# Reading an Interface Through Its Mutations: A Minibinder on a C39-like Peptidase Domain

The target is a peptidase C39-like domain-containing protein from Bacillaceae. Every structure and every verdict below is a prediction model's opinion of the interface, not a bench measurement.

Target sequence: MATYLGAENFRSVENPTAETQAAVAPKITRTEAHSVTKNIADKEVLEDFINTEEKKMIEGVPHISQLPELQRGCEVTSLTMLLQYEGIQADKMTLAKQIHKIPFRDANYVRGNPYDGFVGDIHTFSKSGYGVYHGPVANLAENYLPGKIKDITGKSIHDVYQLIENGSPVWVITNSTFAPLPESEFTVWKTNTGNVKITYREHSVLIVGYDEEFIYVNDPLASDGYKAVPRTPFEKAWVQMGSQAIGIEK

Starting minibinder: NSLAAEFEELNSSDGTELAYFFQYFMQELLDEEEEEEEDDDEEDSESLSEMKKELEKILEQFMQGGDNEDIYEALQSLLEKYEAFRSRN

Computed backbone of the complex, before any changes:
Amino acid sequence: MATYLGAENFRSVENPTAETQAAVAPKITRTEAHSVTKNIADKEVLEDFINTEEKKMIEGVPHISQLPELQRGCEVTSLTMLLQYEGIQADKMTLAKQIHKIPFRDANYVRGNPYDGFVGDIHTFSKSGYGVYHGPVANLAENYLPGKIKDITGKSIHDVYQLIENGSPVWVITNSTFAPLPESEFTVWKTNTGNVKITYREHSVLIVGYDEEFIYVNDPLASDGYKAVPRTPFEKAWVQMGSQAIGIEK
Amino acid sequence: NSLAAEFEELNSSDGTELAYFFQYFMQELLDEEEEEEEDDDEEDSESLSEMKKELEKILEQFMQGGDNEDIYEALQSLLEKYEAFRSRN
């Protein structure tokens, strides 16, 4: 419900647009009274620059808990929230059933690679398991939204924010602290498809907004949606976890 | 980091931190259980099985919205049992 915060809302919300062009050719209507078109061009240029680059919130993204049914279900539950926002009648239990699965260890005791499928058990911590990375998640998402899935893994955090600016929440891999982990928290698994660096703090959330100080996430383990986490540490954690991100083409 | 160090830094008011501590603790028990099966040590296998069941009960309380202070105290007690088990080896 934040509308125009004028000077009182200065620097906190919104994405203003064209700076000095509006000041020269004013159309004085009641609709444009909500835009900053008065002769404060230097202030407006600064506001537009900051607001355009630093802030966006996507409203109405559903929040879904992975618990109690899916103790390792953060990736599919975060995907469920993304798909439901796009109007799909997605269900976390159905997605948990559909995600491609591979064993925690194969018959030769070789670890599964989370880039290839969901490693181990998704339901209970009482059985061995890990999680899944972007590829199998994007493949599952494509079944629901053919041709609309944008897997931007390996791109920059700016590309994540561009998806948010375009109205897409963004599925990501992070870690459970939302901040960079010491290297001692990682180990290398030798798998049939190559070496992979993993951490048992691996987590998945849905990014739903950001501002100068925070990233806002729907965390499948939190009680409420739109959880604020410090922005800079989160960005570093995201890069450390392989810059994994999936959104929707709008 | 060790389980004890992780527990000392645990924010028990944060459900995500709690959930990942449960996973870490359970994984430690599963790894120890796999090693004891190879060694054919029946007494240690029974002790690990009991600790695993106790951890499952605490996790169930957490998932049902149990009091965070009660959950923290139960985890602390179980961790002390586990550390005593570890120190005997």

How does the starting design sit? Its second helix does most of the work. Near one end of the site, binder T16, A19 and Y20 pack against target L221, and Y20 also hydrogen-bonds to H203 and the backbone of E202. Further along, F22, Q23 and M26 meet target F125, with Q23 also bonding to R72 and the backbone of Y200, while L30 rests on S126. The third helix adds E56, bonded to S126, plus F62 and M63 against L67. From the first helix, E6 forms a salt bridge with R201, though it also lies near the like-charged E185.

## 1. Positions 1, 16 and 22

Does the mutant with N to S at position 1, T to S at position 16 and F to Y at position 22 strengthen or weaken the complex with the target?

It is predicted to weaken it, by a large margin, so the parent sequence stays. The model finds no placement it trusts, leaving no new contacts to read. In the parent sequence, T16 touches S176, D219 and L221, F22 lies on F125, and N1 has no steady contact. One possible factor is the polar hydroxyl that tyrosine brings to the greasy F125 contact.

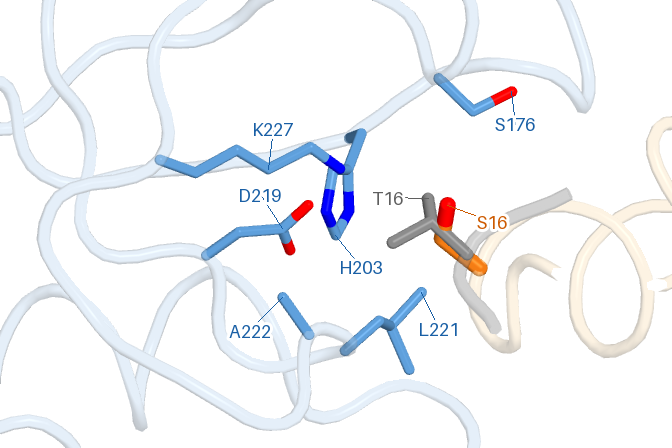
Close-up of T16S near target residues S176, D219 and L221, with the old side chain gray, the new one orange and the target blue. The close-ups each come from a single predicted structure, whose polar contacts are dashed; the text counts only contacts that most of the models share.

## 2. Positions 16, 56 and 59

Weaker or stronger: the binder with T to W at position 16, E to L at position 56 and L to M at position 59?

Much weaker, by prediction, and the parent sequence is kept. Again the model cannot settle on a pose. T16 is a small side chain held between S176 and L221, so tryptophan's bulk may be hard to fit. E56L also removes the group that hydrogen-bonds to S126, while L59 has only a light touch on Q71 and F125 to lose. The mutations came together, so their shares are unknown.

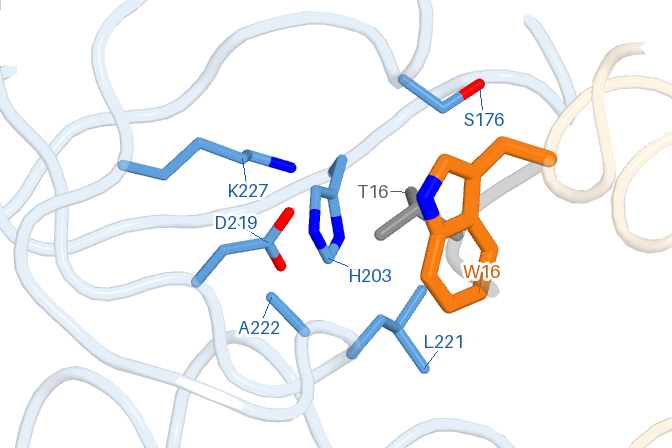
Close-up of T16W near target residues S176, D219 and L221.

## 3. Positions 6, 14 and 62

True or false: E to I at position 6, D to Y at position 14 and F to W at position 62 make the binder a weaker binder of the target?

True; it is predicted to become far weaker, and the parent sequence stands. I6 has no steady contact, whereas E6 paired with R201. An uncharged isoleucine cannot make that salt bridge, which may contribute. Y14 finds no partner either, and W62 still packs on L67. The whole pose shifts, so the drop cannot be pinned on one side chain.

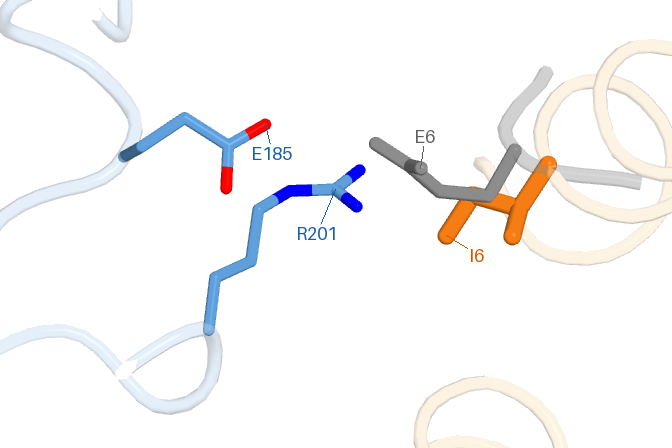
Close-up of E6I near target residues E185 and R201.

## 4. Positions 23, 27 and 52

Should Q to T at position 23, Q to V at position 27 and K to D at position 52 go into the affinity-maturation round?

No; together they are predicted to undermine binding badly, and the parent sequence remains. No reliable pose emerges. Q23 spans R72, F125 and the backbone of Y200, and the shorter threonine probably cannot reach as far. Q27 packs on Y200, and K52 only grazes S126, so neither offers as clear a clue.

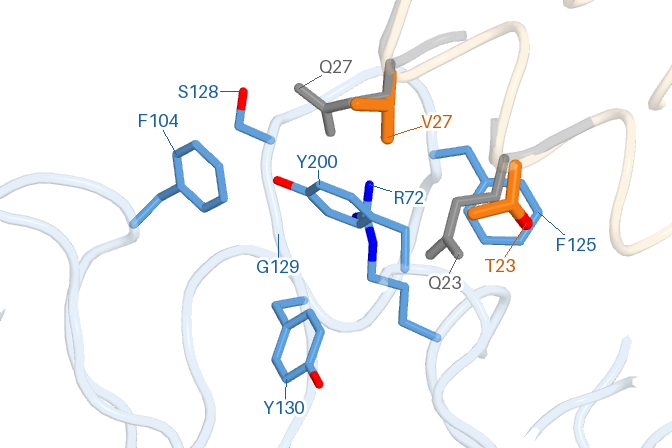
Close-up of Q23T and Q27V, laid onto the earlier design's pose, near target residues R72, F125 and Y200.

## 5. Positions 6, 20 and 30

How would you characterise the impact of E to I at position 6, Y to E at position 20 and L to M at position 30 on the bound state?

The bound state is predicted to be strongly destabilised, so the parent sequence is unchanged. The model offers no dependable pose. Y20 is the busiest residue in the parent interface, packing on S176, Y200, R201, E202, H203 and L221. Glutamate has no ring to fill that space, and its charge is a plausible poor match for L221. E6I and L30M may add to the damage.

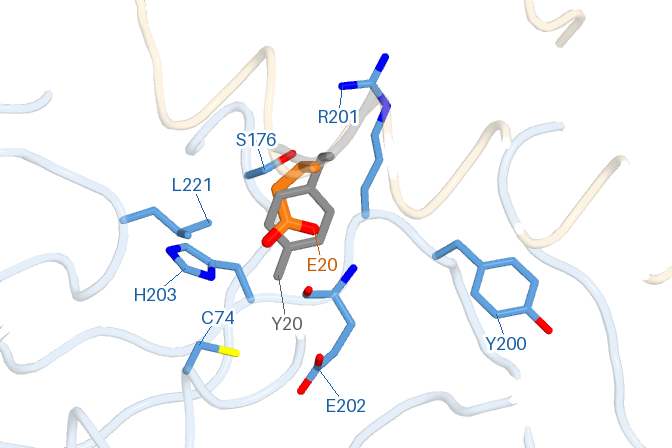
Close-up of Y20E near target residues S176, R201, H203 and L221.

## 6. Positions 16, 19 and 23

Does the mutant with T to Y at position 16, A to I at position 19 and Q to V at position 23 strengthen or weaken the complex?

It is predicted to weaken it greatly, and the parent sequence carries on. Once more there is no trustworthy pose. T16 and A19 are small residues against L221, and both grow here. Meanwhile, valine's side chain cannot hydrogen-bond, so Q23's links to R72 and the Y200 backbone have no replacement, a likely cost.

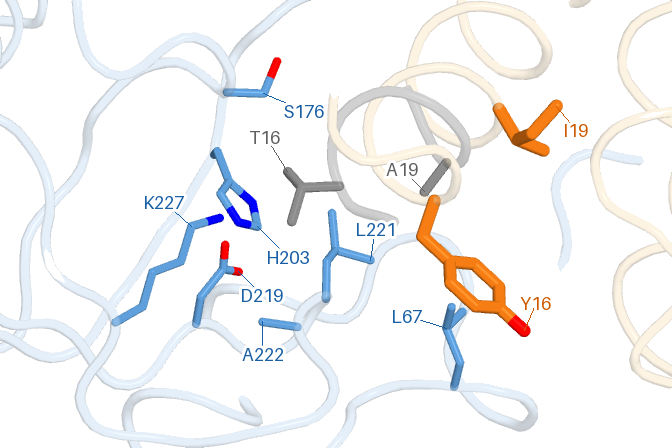
Close-up of T16Y and A19I near target residues S176, D219 and L221.

## 7. Positions 1, 20 and 30

Weaker or stronger: the binder with N to Q at position 1, Y to F at position 20 and L to F at position 30?

Far weaker, by prediction, so the parent sequence is retained. This time the contacts are visible. F20 keeps all of Y20's packing but loses the hydrogen bonds to H203 and the E202 backbone. F30 only skims S126 and S128, where L30 had packed firmly on S126, and Q1 merely brushes E185. The poorer fit at position 30 may contribute, but these changes do not fully explain so large a fall.

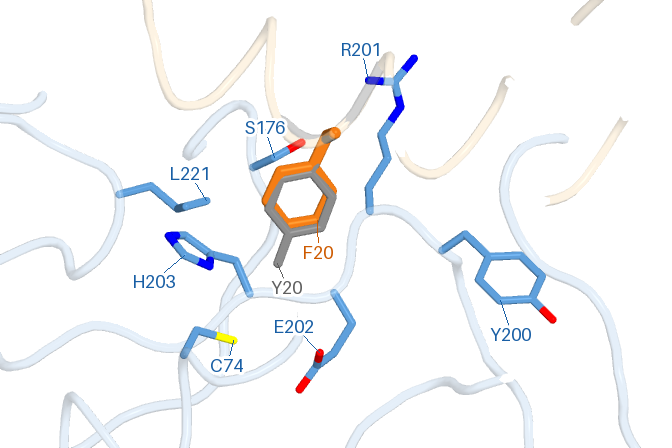
Close-up of Y20F near target residues S176, R201, E202, H203 and L221.

## 8. Positions 19, 20 and 54

True or false: A to F at position 19, Y to F at position 20 and E to I at position 54 make the binder a weaker binder of the target?

False; it is predicted to become a stronger binder, and this mutant becomes the new parent sequence. F19 keeps A19's contact with L221 and extends to L67, Q71 and F125. F20 gives up its hydrogen bonds but still packs on S176, R201, H203 and L221. T16 loses its firm contacts, while Q27 gains a hydrogen bond to S128. I54 touches nothing steadily. The larger nonpolar surface at position 19 probably helps, though no variant isolates it.

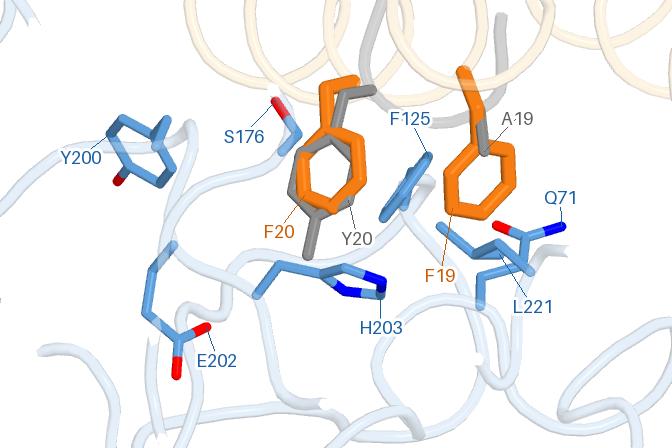
Close-up of Y20F and A19F near target residues Q71, F125, H203 and L221.

## 9. Positions 23, 61 and 63

Should Q to E at position 23, Q to A at position 61 and M to L at position 63 go into the affinity-maturation round?

Optional; predicted binding is about the same, and the parent sequence stays. E23 swaps a hydrogen bond to R72 for a salt bridge, keeps its packing on F125 and Y200, and loses its bond to the Y200 backbone. Opposite charges at R72 may offset that loss. L63 packs on L67 instead of P68, and position 61 has no steady contact before or after.

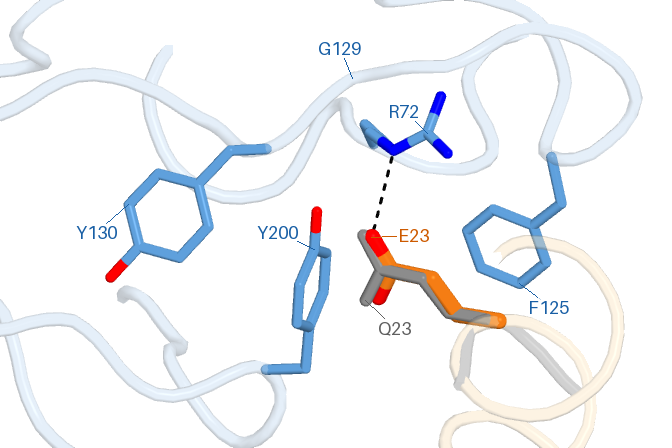
Close-up of Q23E near target residues R72, F125 and Y200.

## 10. Positions 20, 23 and 27

How would you characterise the impact of F to V at position 20, Q to Y at position 23 and Q to P at position 27 on the bound state?

The bound state is predicted to be severely destabilised, and the parent sequence is kept. No confident placement survives. Proline is a well-known helix breaker, and position 27 lies within the second helix, so the scaffold itself may suffer. Valine also offers less surface than F20 had against S176, R201, H203 and L221.

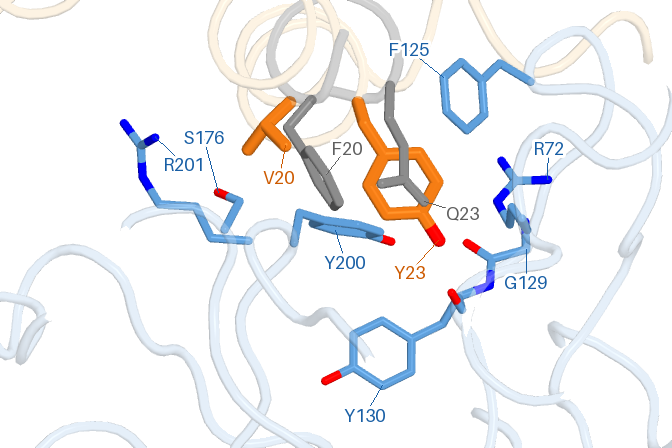
Close-up of Q23Y and F20V, laid onto the earlier design's pose, near target residues R72, F125, S176 and R201.

## 11. Positions 20, 27 and 30

Does the mutant with F to K at position 20, Q to M at position 27 and L to Q at position 30 strengthen or weaken the complex?

It is predicted to weaken it, plainly though not drastically, so the parent sequence holds. K20 still packs on S176, R201 and L221 and bonds to the E202 backbone, but loses H203. Its positive charge beside R201 is a likely drawback. M27 gives up the hydrogen bond to S128 for packing on F104, and Q30 trades L30's packing for bonds to the backbone of F125 and S126.

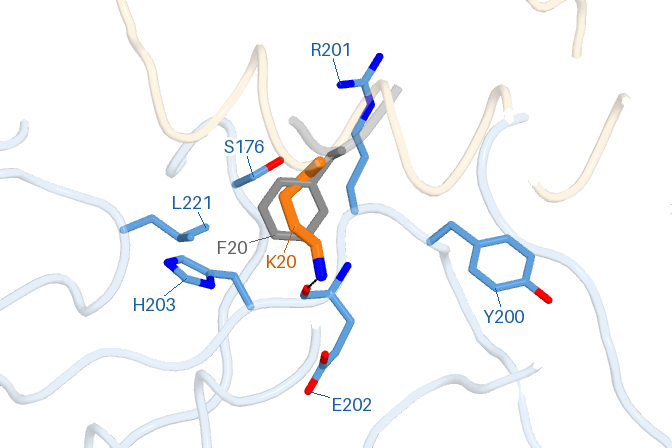
Close-up of F20K near target residues S176, R201, E202, H203 and L221.

## 12. Positions 16, 23 and 30

Weaker or stronger: the binder with T to S at position 16, Q to K at position 23 and L to I at position 30?

Neither, by prediction; the parent sequence remains. S16 grazes S176, much as T16 did. K23 loses R72, unsurprisingly for two positive charges, but keeps F125 and the Y200 backbone. I30 still packs on K127, though no longer on S126. New hydrogen bonds from N1 to S184 and from E6 to Y200 may compensate.

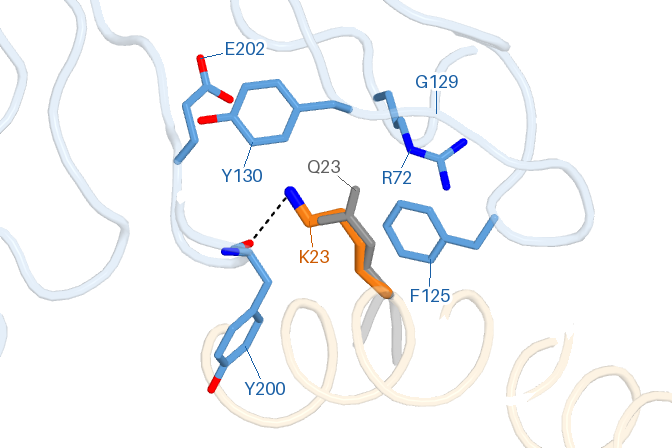
Close-up of Q23K near target residues R72, F125 and Y200.

## 13. Positions 22, 23 and 30

True or false: F to A at position 22, Q to R at position 23 and L to Q at position 30 make the binder a weaker binder of the target?

True; it is predicted to become plainly weaker, and the parent sequence stays. A22 is too small to keep F22's contact with F125. R23 bonds to the backbone of Y130 and Y200 but crowds the like-charged R72. Q30 again replaces packing with backbone hydrogen bonds. Lost nonpolar contact is a reasonable suspect, shared between positions 22 and 30.

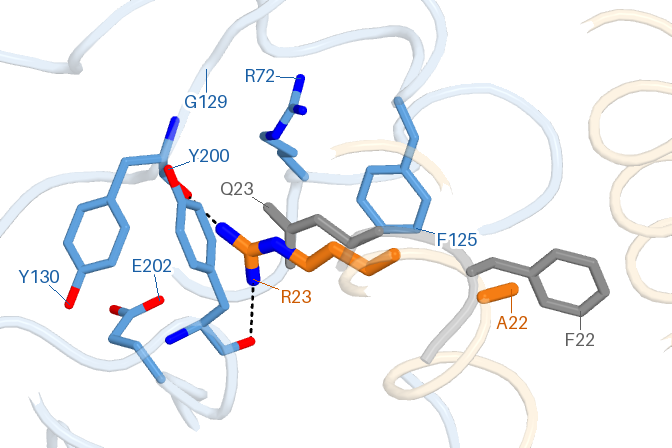
Close-up of Q23R and F22A near target residues R72, F125, Y130 and Y200.

## 14. Positions 6, 34 and 56

Should E to Q at position 6, E to D at position 34 and E to D at position 56 go into the affinity-maturation round?

Optional; predicted binding seems unaffected, so the parent sequence is not replaced. That is notable, because Q6 loses the salt bridge with R201 and the shorter D34 loses the one with R105. D56 keeps its hydrogen bond to S126. Removing E6's negative charge from beside E185 may soften the loss. The pose also shifts, which clouds any closer accounting.

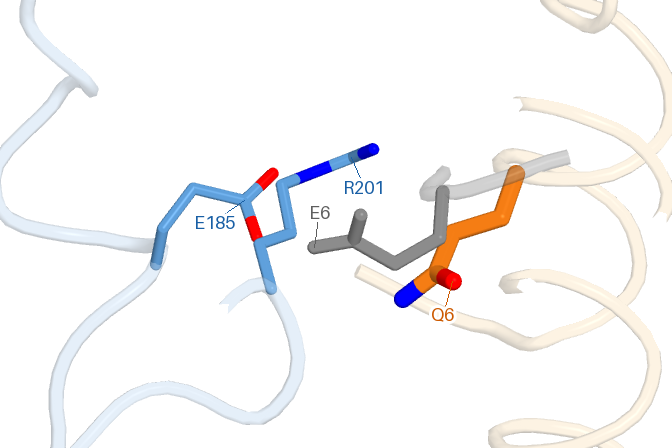
Close-up of E6Q near target residues E185 and R201.

## 15. Positions 26, 34 and 52

How would you characterise the impact of M to R at position 26, E to L at position 34 and K to D at position 52 on the bound state?

The bound state is predicted to be heavily destabilised, and the parent sequence continues. Yet R26 still packs on F125 and S126 and even bonds to the F125 backbone, while L34 swaps its salt bridge with R105 for packing on Y109. Nearby, Q27 loses its bond to S128 and L30 its packing on S126. A charged group in M26's nonpolar place may disturb the neighbourhood, but the contacts do not account for the full drop.

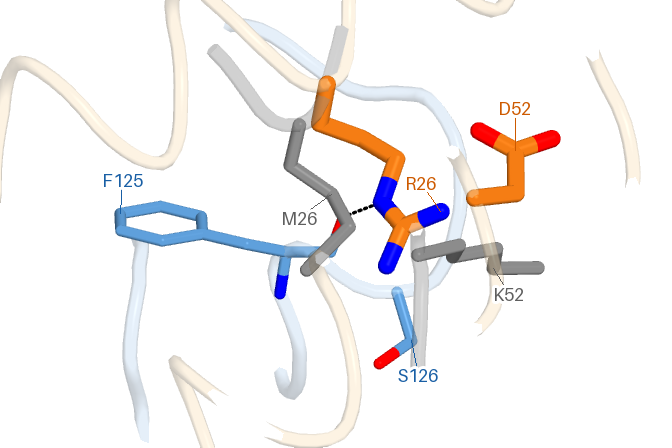
Close-up of M26R and K52D near target residues F125 and S126.

## 16. Positions 22, 59 and 63

Does the mutant with F to M at position 22, L to I at position 59 and M to L at position 63 strengthen or weaken the complex?

It is predicted to strengthen it, and it becomes the new parent sequence. L63 now packs on both L67 and P68, where M63 had only P68. I59 holds F125 as L59 did, and M22 touches F125 more lightly than F22. The extra nonpolar contact at position 63 may help, but M63L also appeared in a mutant with no predicted gain, so it cannot take the credit alone.

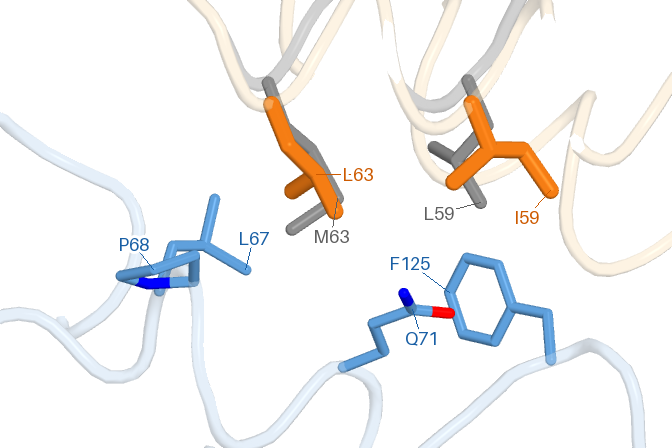
Close-up of M63L and L59I near target residues L67, P68 and F125.

## 17. Positions 6, 23 and 30

Weaker or stronger: the binder with E to N at position 6, Q to Y at position 23 and L to D at position 30?

Far weaker, by prediction, so the parent sequence is kept. N6 replaces the salt bridge to R201 with a hydrogen bond. Y23 packs on R72, F125 and Y200 but loses its bond to the Y200 backbone. D30 scarcely meets S128, having lost L30's packing on S126 and K127; a small, charged side chain is probably a poor substitute there.

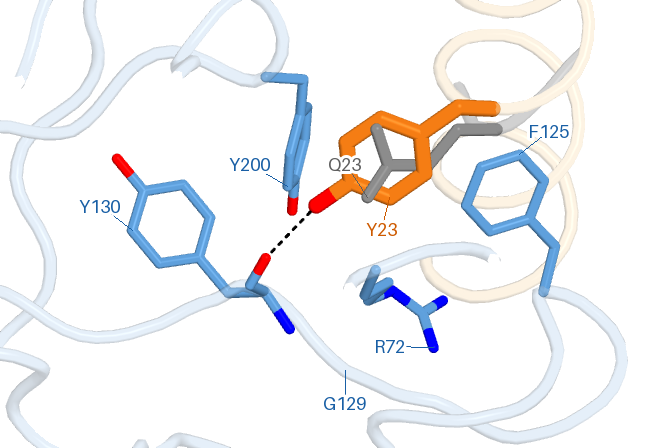
Close-up of Q23Y near target residues R72, F125, Y130 and Y200.

## What this target wants from a binder

The best design overall is the mutant with M22, I59 and L63, built on the one that introduced F19, F20 and I54. It is predicted to be far better than the start.

Final minibinder: NSLAAEFEELNSSDGTELFFFMQYFMQELLDEEEEEEEDDDEEDSESLSEMKKILEKIIEQFLQGGDNEDIYEALQSLLEKYEAFRSRN

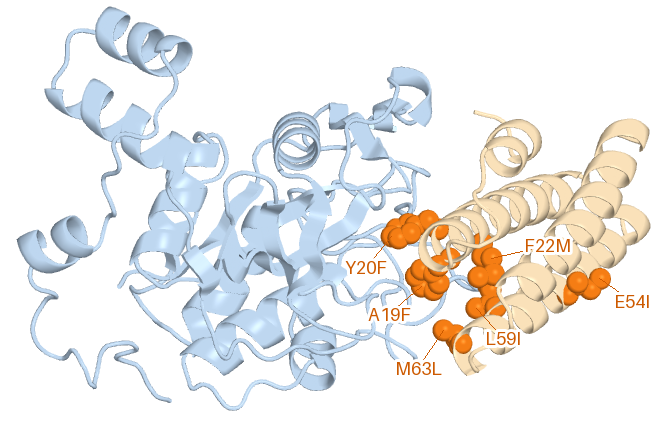
The whole final complex, target pale blue and binder pale orange, with the side chains that differ from the start as orange spheres.

The predictions favor a second helix that presents a nonpolar face. At position 19, phenylalanine reaches L67, Q71, F125 and L221. Position 20 favors an aromatic ring against S176, R201, H203 and L221; valine, lysine and glutamate all appear in weaker mutants. Phenylalanine there also appears in one losing mutant, so its benefit may depend on its partners.

Position 23 suits a long polar side chain: glutamine, glutamate and lysine hold up, while threonine, valine and tyrosine appear only in losing mutants, as does arginine. Position 30 favors leucine or isoleucine over polar, charged or aromatic replacements. Methionine serves at position 26, and at position 22 it is part of a winning mutant. On the third helix, isoleucine at position 59 and leucine at position 63 suit F125, L67 and P68, while an acid at position 56 can bond to S126.

What should be avoided? The predictions disfavor bulky aromatics at position 16, proline or valine at position 27, and charge at positions 26 and 30. The salt bridges from E6 and E34 look less essential, since one mutant lost both without a predicted penalty. Because mutations always came in groups, these are leanings to test one at a time, not settled rules.